Recognition of a DUF3060 domain by a helical minibinder

The surface that the binder covers is made of short strands and their adjoining loops, where glycines lie among hydrophobic, polar and charged side chains. It belongs to a DUF3060 domain-containing protein from Acidovorax. Every structure and binding effect described here is computed, not measured.

Target sequence: MFISLLSACGGSSDEGHVVTVDGISMDKTINKTGRYDLEVTGARNDVTVSAGNTVGRIIVAGVNNRIFVLETATVERIELDGSGNTVYVPKGHKPPVTRHGNNNDVIER

Starting binder, 89 residues: SDDDYISKEQQKQFKSKFKEFVKKNLSDDDDDRVKRAVRQLKALLNKKIVKISDLFRKLRRLFRIVSKNDGLGIEALNKLVDIYEEVFN

Predicted starting complex, target first:
């Protein structure tokens, strides 16, 4: 029970066209039609943006979050604020990136 | 309901480990915003009943403040995440 609550703990929400992941050690896969923004806060969250999804802004704040943007998904802009956060984007996909904090990276793969 | 509460045992365990974390990792030279966020989390942990959502909100605030400042380093933040995982995972 407790472990199950932690998987959902910190929560994620879908208010309008903004998806928020703000937990600790969550593993979340997002698959939505239409354009949405993604906000990831908290710590050690793994967030996957499913193939073919259209994301406007990715905003990552917090510690050691990893965001995986799968093949054919697109991102218009990435804002990294925090420490140790990484966004993986498909090779050749080079959205504008604003970086603050320390050890924040965007990696093509 | 979506607002589950932490157990008394979890609350006691986290409070104890958090106090040791603060003693080892905070100093008077830390940013006032960091110190205030730590005090708010301590105050939450002293309540009779603590919602998991309230704990996450205070931890998230602490992570955001520290990630923008030179107060606590990333190693200290990772230790705090380890404490959370030990108690609640």
């Amino acid at each position: 029970m407790f472990i199950s609550l932690l998987s959902a703990c910190g929560g994620s929400s879908d208010e309008g066209h903004v998806v928020t992941v703000d937990g600790i050690s969550m593993d979340k896969t997002i698959n939505k039609t239409g354009r949405y923004d993604l906000e990831v806060t908290g710590a050690r969250n793994d967030v996957t943006v499913s193939a073919g999804n259209t994301v406007g802004r990715i905003i990552v704040a917090g510690v050691n979050n990893r965001i995986f943007v799968l093949e054919t998904a697109t991102v218009e802009r990435i804002e990294l604020d925090g420490s140790g956060n990484t966004v993986y984007v498909p090779k050749g996909h080079k959205p504008p990136v604003t970086r603050h904090g320390n050890n924040n990276d965007v990696i093509e793969r | 309901s979506d607002d589950d509460y932490i157990s008394k045992e979890q609350q006691k365990q986290f409070k104890s480990k958090f106090k040791e974390f603060v003693k080892k990792n905070l100093s008077d030279d830390d940013d006032d915003r960091v110190k205030r966020a730590v005090r708010q989390l301590k105050a939450l942990l002293n309540k009779k009943i603590v919602k998991i959502s309230d704990l996450f909100r205070k931890l998230r605030r602490l992570f955001r403040i520290v990630s923008k400042n030179d107060g606590l380093g990333i190693e200290a933040l990772n230790k705090l995440v380890d404490i959370y995982e030990e108690v609640f995972n």

Each candidate carries replacements in the binder and is compared with the working design, the best so far. The starting binder fills that role at first, although it has no reliably modelled position on the target.

1. It would seem that K68Q+I74V leaves predicted affinity where it was. A loop loses a positive charge and helix 4 a methyl group, but the binder still finds no convincing pose. Neither replacement is kept.

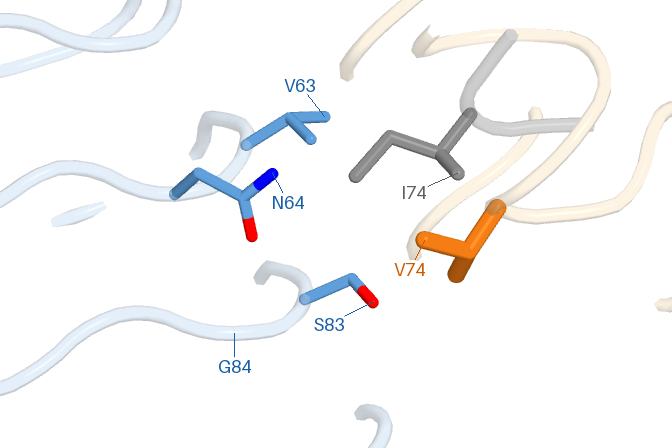
I74V near target V63, N64 and S83, with the old side chain gray, the new one orange and target residues blue. Only one of the repeated predictions is pictured each time, with dashes for its possible hydrogen bonds; the text follows the consensus of the predictions, so the two can differ.

2. Following F63Y+V81D, predicted binding is reduced, and the pair is discarded. Both replacements make hydrophobic helix positions more polar, which could be costly on burial. Without a trustworthy pose, the loss cannot be traced to either.

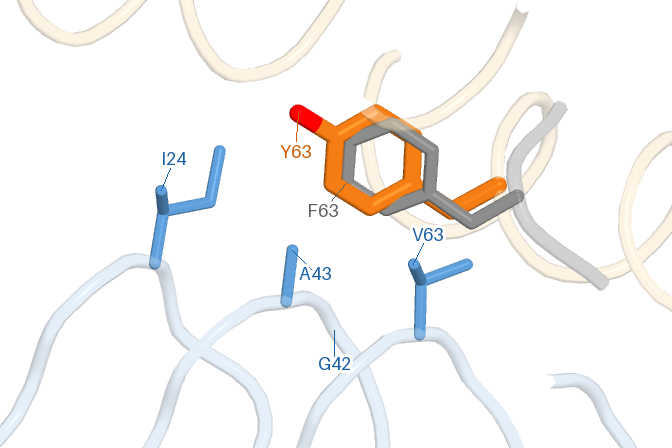
F63Y with target I24, A43 and V63.

3. For the S67A variant, computed affinity holds steady. Alanine generally suits a helix better than serine, but here in helix 3 it leaves the docking uncertain. Serine stays.

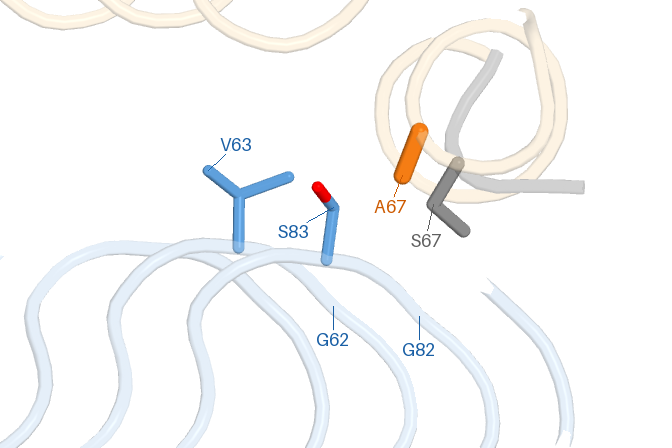
S67A with target G62, V63, G82 and S83.

4. Swap in R60T+N78H and the candidate is predicted to bind much like the working design. A small polar residue in helix 3 and an imidazole ring in helix 4 yield no dependable interface, and both are dropped.

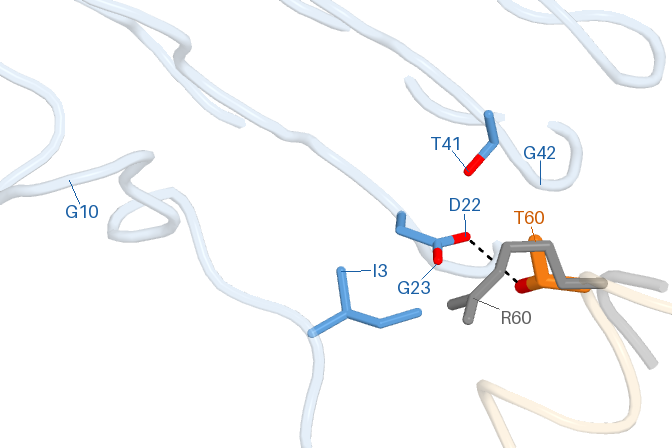
R60T with target D22, G23 and T41.

5. L77V+F88Y appears to leave modelled affinity unchanged. Shortening one helix 4 side chain and adding a hydroxyl to another leaves the pose unresolved, so the starting binder remains in place.

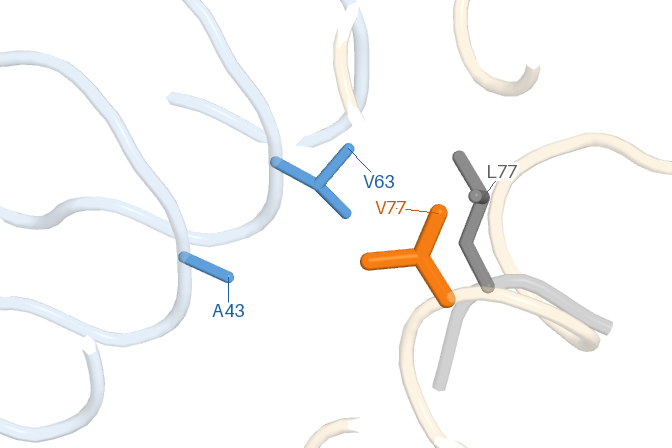
L77V with target A43 and V63.

6. Following R60I+N89L, predicted binding is enhanced, and both enter the working design. A credible pose emerges, with I60 in helix 3 resting against target T41 and the terminal L89 grazing target I24. A compact hydrocarbon plausibly fits this strand surface better than long, charged arginine, and the polar threonine of candidate 4 brought no such gain. The two replacements are not tested separately, however.

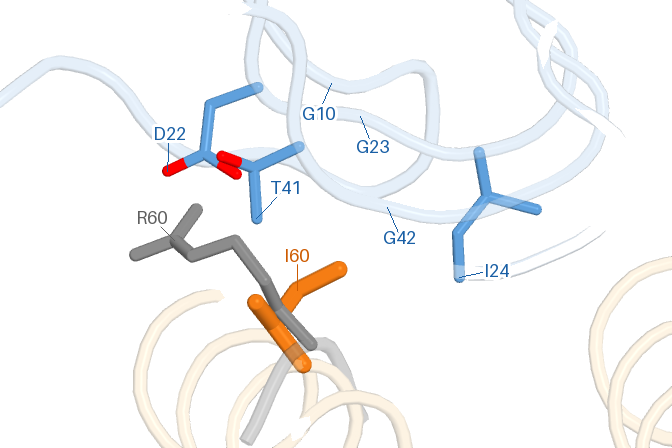
R60I with target D22, G23, I24 and T41.

7. For Y84F, predicted affinity holds steady. The helix 4 ring keeps its contact with target I24 and also reaches target C9 as the pose shifts. The hydroxyl seems dispensable, but removing it offers no advantage, so tyrosine stays.

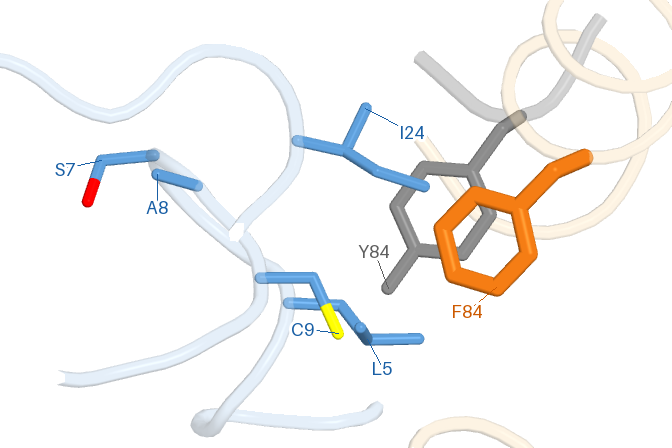
Y84F with target C9 and I24.

8. With I60L, the candidate is expected to bind about as well as the working design. Leucine gives up the packing on target T41 and only brushes target D22, G23 and G42, while binder V81 loses target A43. Either hydrophobic isomer seems acceptable despite the looser fit, and isoleucine is retained.

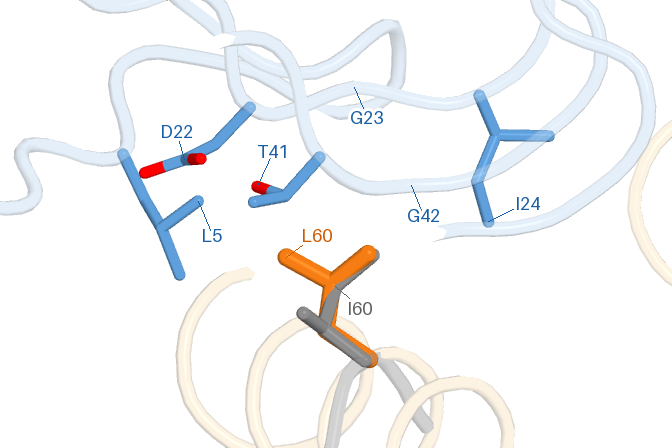
I60L with target D22, G23, T41 and G42.

9. It would seem that S67T leaves computed affinity where it was. Serine lies against target G82, and threonine, a methyl larger, reaches target G62 too. The pose shifts, bringing binder I74 onto target G82 and binder E85 onto target R44. The extra contacts bring no evident benefit, and threonine is not adopted.

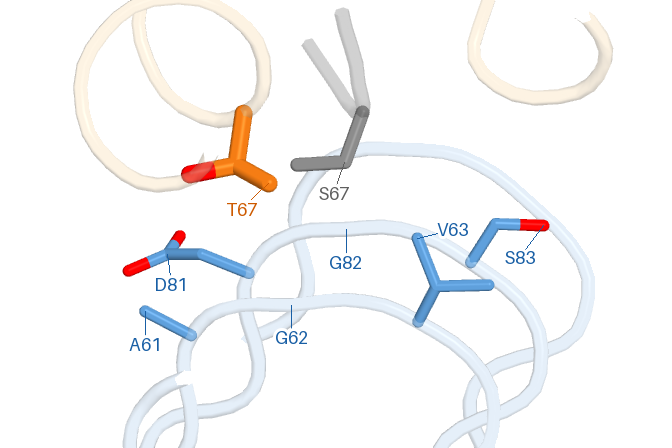
S67T with target G62 and G82.

10. Following K68E, predicted binding is essentially unaltered. The loop lysine packs against target D81 and forms a salt bridge with it, whereas the like-charged glutamate makes only glancing contact. The ion pair may be worth little, as is common where water competes for the charges. Lysine remains.

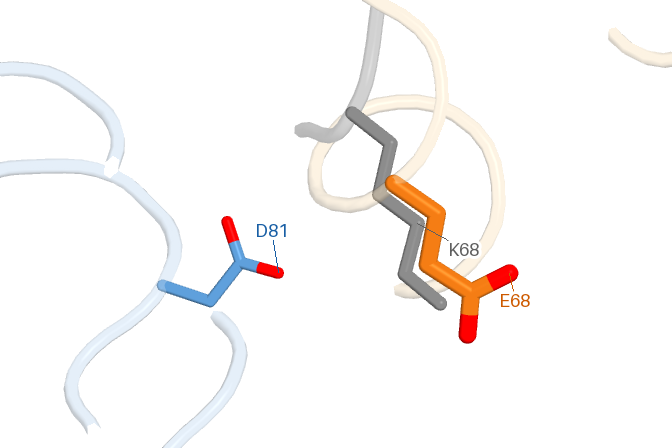
K68E with target D81, the old binder laid onto the new pose.

11. For D70N, modelled affinity stays level. The loop aspartate has no lasting partner on the target, while the neutral amide hydrogen-bonds to target N102, and binder I60 gains contact with target I24. The new bond may merely replace one to water. The candidate is set aside.

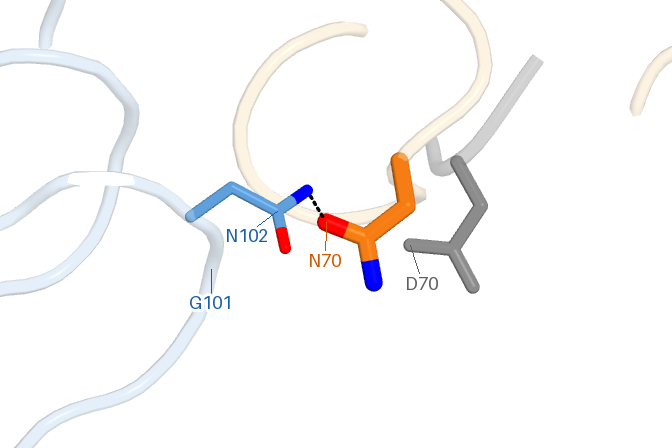
D70N with target G101 and N102.

12. Swap in F56Q and the result is a stronger predicted binder, which becomes the working design. The helix 3 phenylalanine covers target D22, G23 and I24. Glutamine instead lies against target C9 and hydrogen-bonds to the backbone of target G10. As the pose shifts, binder L59 settles on target I24, and binder I60 on target D22 and G23. Removing the ring may let these aliphatic neighbors sit closer to the strand.

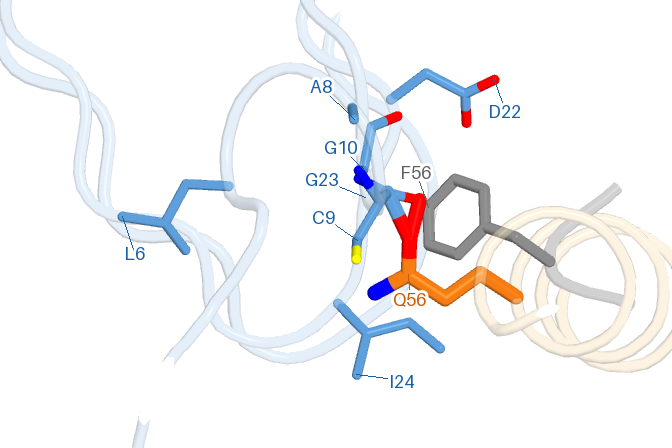
F56Q with target C9, G10, D22, G23 and I24.

13. L26F appears to raise predicted affinity, and it is carried forward. Neither side chain at this loop position makes persistent contact with the target. Elsewhere, binder E85 gains packing on target S25 and binder F63 loses target I24. The effect may be indirect, through the binder's own fold, since the contacts do not explain it.

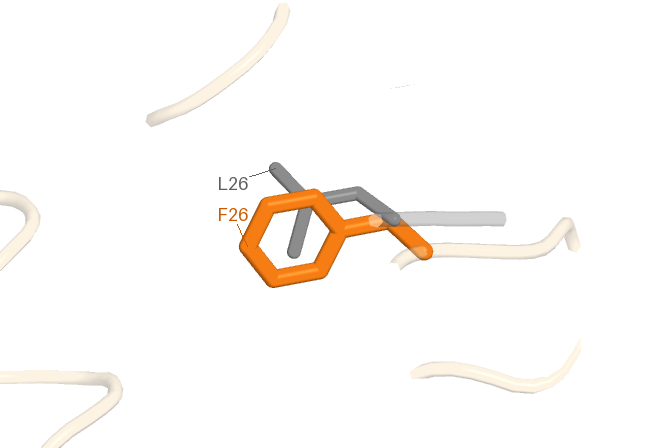
L26F, with no target residue near enough to draw.

14. Following R57K+N69E, computed binding is enhanced, and both are kept. Position 57 in helix 3 stays positive and clear of the target. Loop position 69, previously unengaged, now hydrogen-bonds through its backbone to target N102, while binder K68 stops packing on target D81. That bond needs no carboxylate, so a better-placed loop is a possible explanation, though neither replacement can be credited alone.

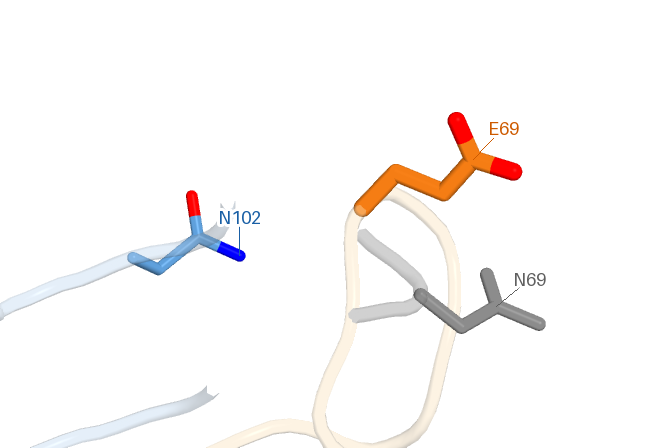
N69E with target N102.

15. For K58T+F63I, predicted affinity holds steady, and the pair is not retained. In helix 3, position 58 remains off the interface. Isoleucine at 63 keeps the ring's contact with target V63 but trades target A43 for G62, which binder S67 now also touches. An aliphatic side chain apparently serves about as well as an aromatic one here.

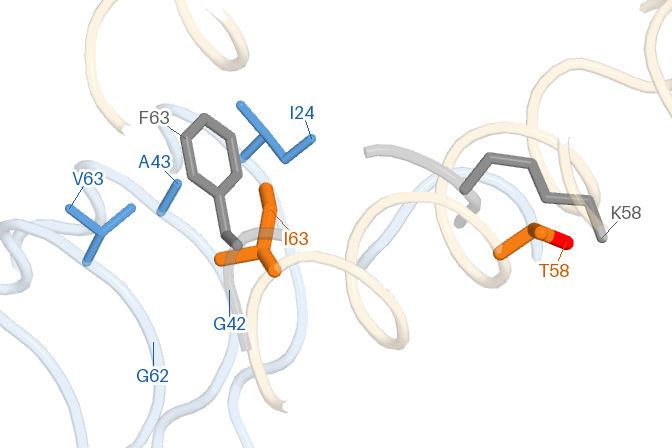
K58T+F63I with target A43, G62 and V63.

16. Swap in K57R+G71A and the candidate ends up a far weaker predicted binder, so both are rejected. Neither position has a stable target contact before or after. Binder S67 loses its backbone hydrogen bond to target S83, although binder D70 gains a bond to target N102. Earlier working designs carry R57, so suspicion falls on G71A: glycine permits loop conformations that alanine resists. No candidate isolates this effect.

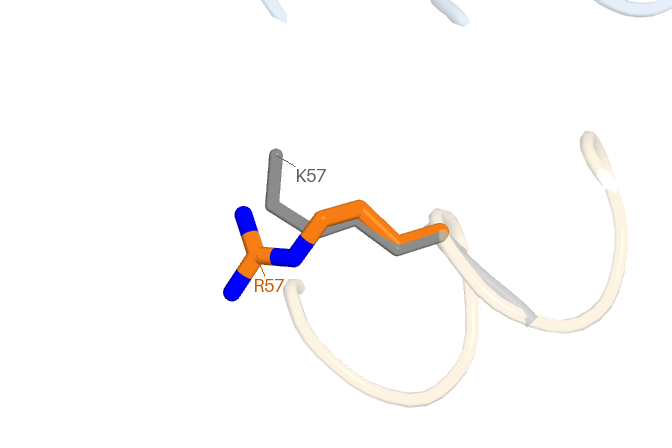
K57R, with the old binder laid onto the new pose and no target residue near enough to draw.

The best design is candidate 14, which carries L26F+F56Q+R57K+R60I+N69E+N89L. It has a confidently modelled interface and is predicted to bind far better than the starting binder.

Final sequence: SDDDYISKEQQKQFKSKFKEFVKKNFSDDDDDRVKRAVRQLKALLNKKIVKISDLQKKLIRLFRIVSKEDGLGIEALNKLVDIYEEVFL

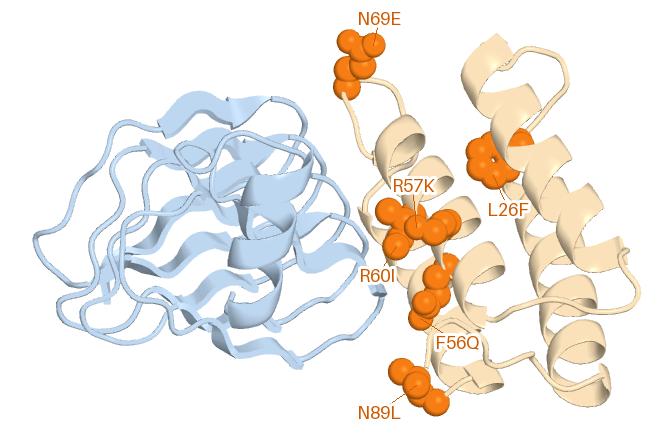
The final complex, with the target pale blue, the binder pale orange and side chains that differ from the start as orange spheres.

For this target, the predictions favor a hydrophobic center on helices 3 and 4. Binder I60 covers target D22, G23, I24, T41 and G42, while binder L59 and Y84 meet target I24. Binder F63, L77 and V81 cover the patch formed by target A43 and V63, and binder I74 rests on target S83. Exact shape seems negotiable, since leucine at 60, isoleucine at 63 and phenylalanine at 84 are all tolerated.

Polar groups complete the modelled interface. Binder D82 and E85 offer negative charges to target R44, and binder N78 hydrogen-bonds to target R44 and N64. Binder R64 pairs with target E39, and binder K68 with target D81, though that last pair appears expendable. The backbones of binder S67 and E69 bond to target S83 and N102.

The predictions also favor glutamine over phenylalanine at binder position 56, and phenylalanine over leucine at 26, away from the interface. With the caution due to paired replacements, they argue against arginine at 60, added polarity at 63 and 81 together, and giving up the loop glycine at 71.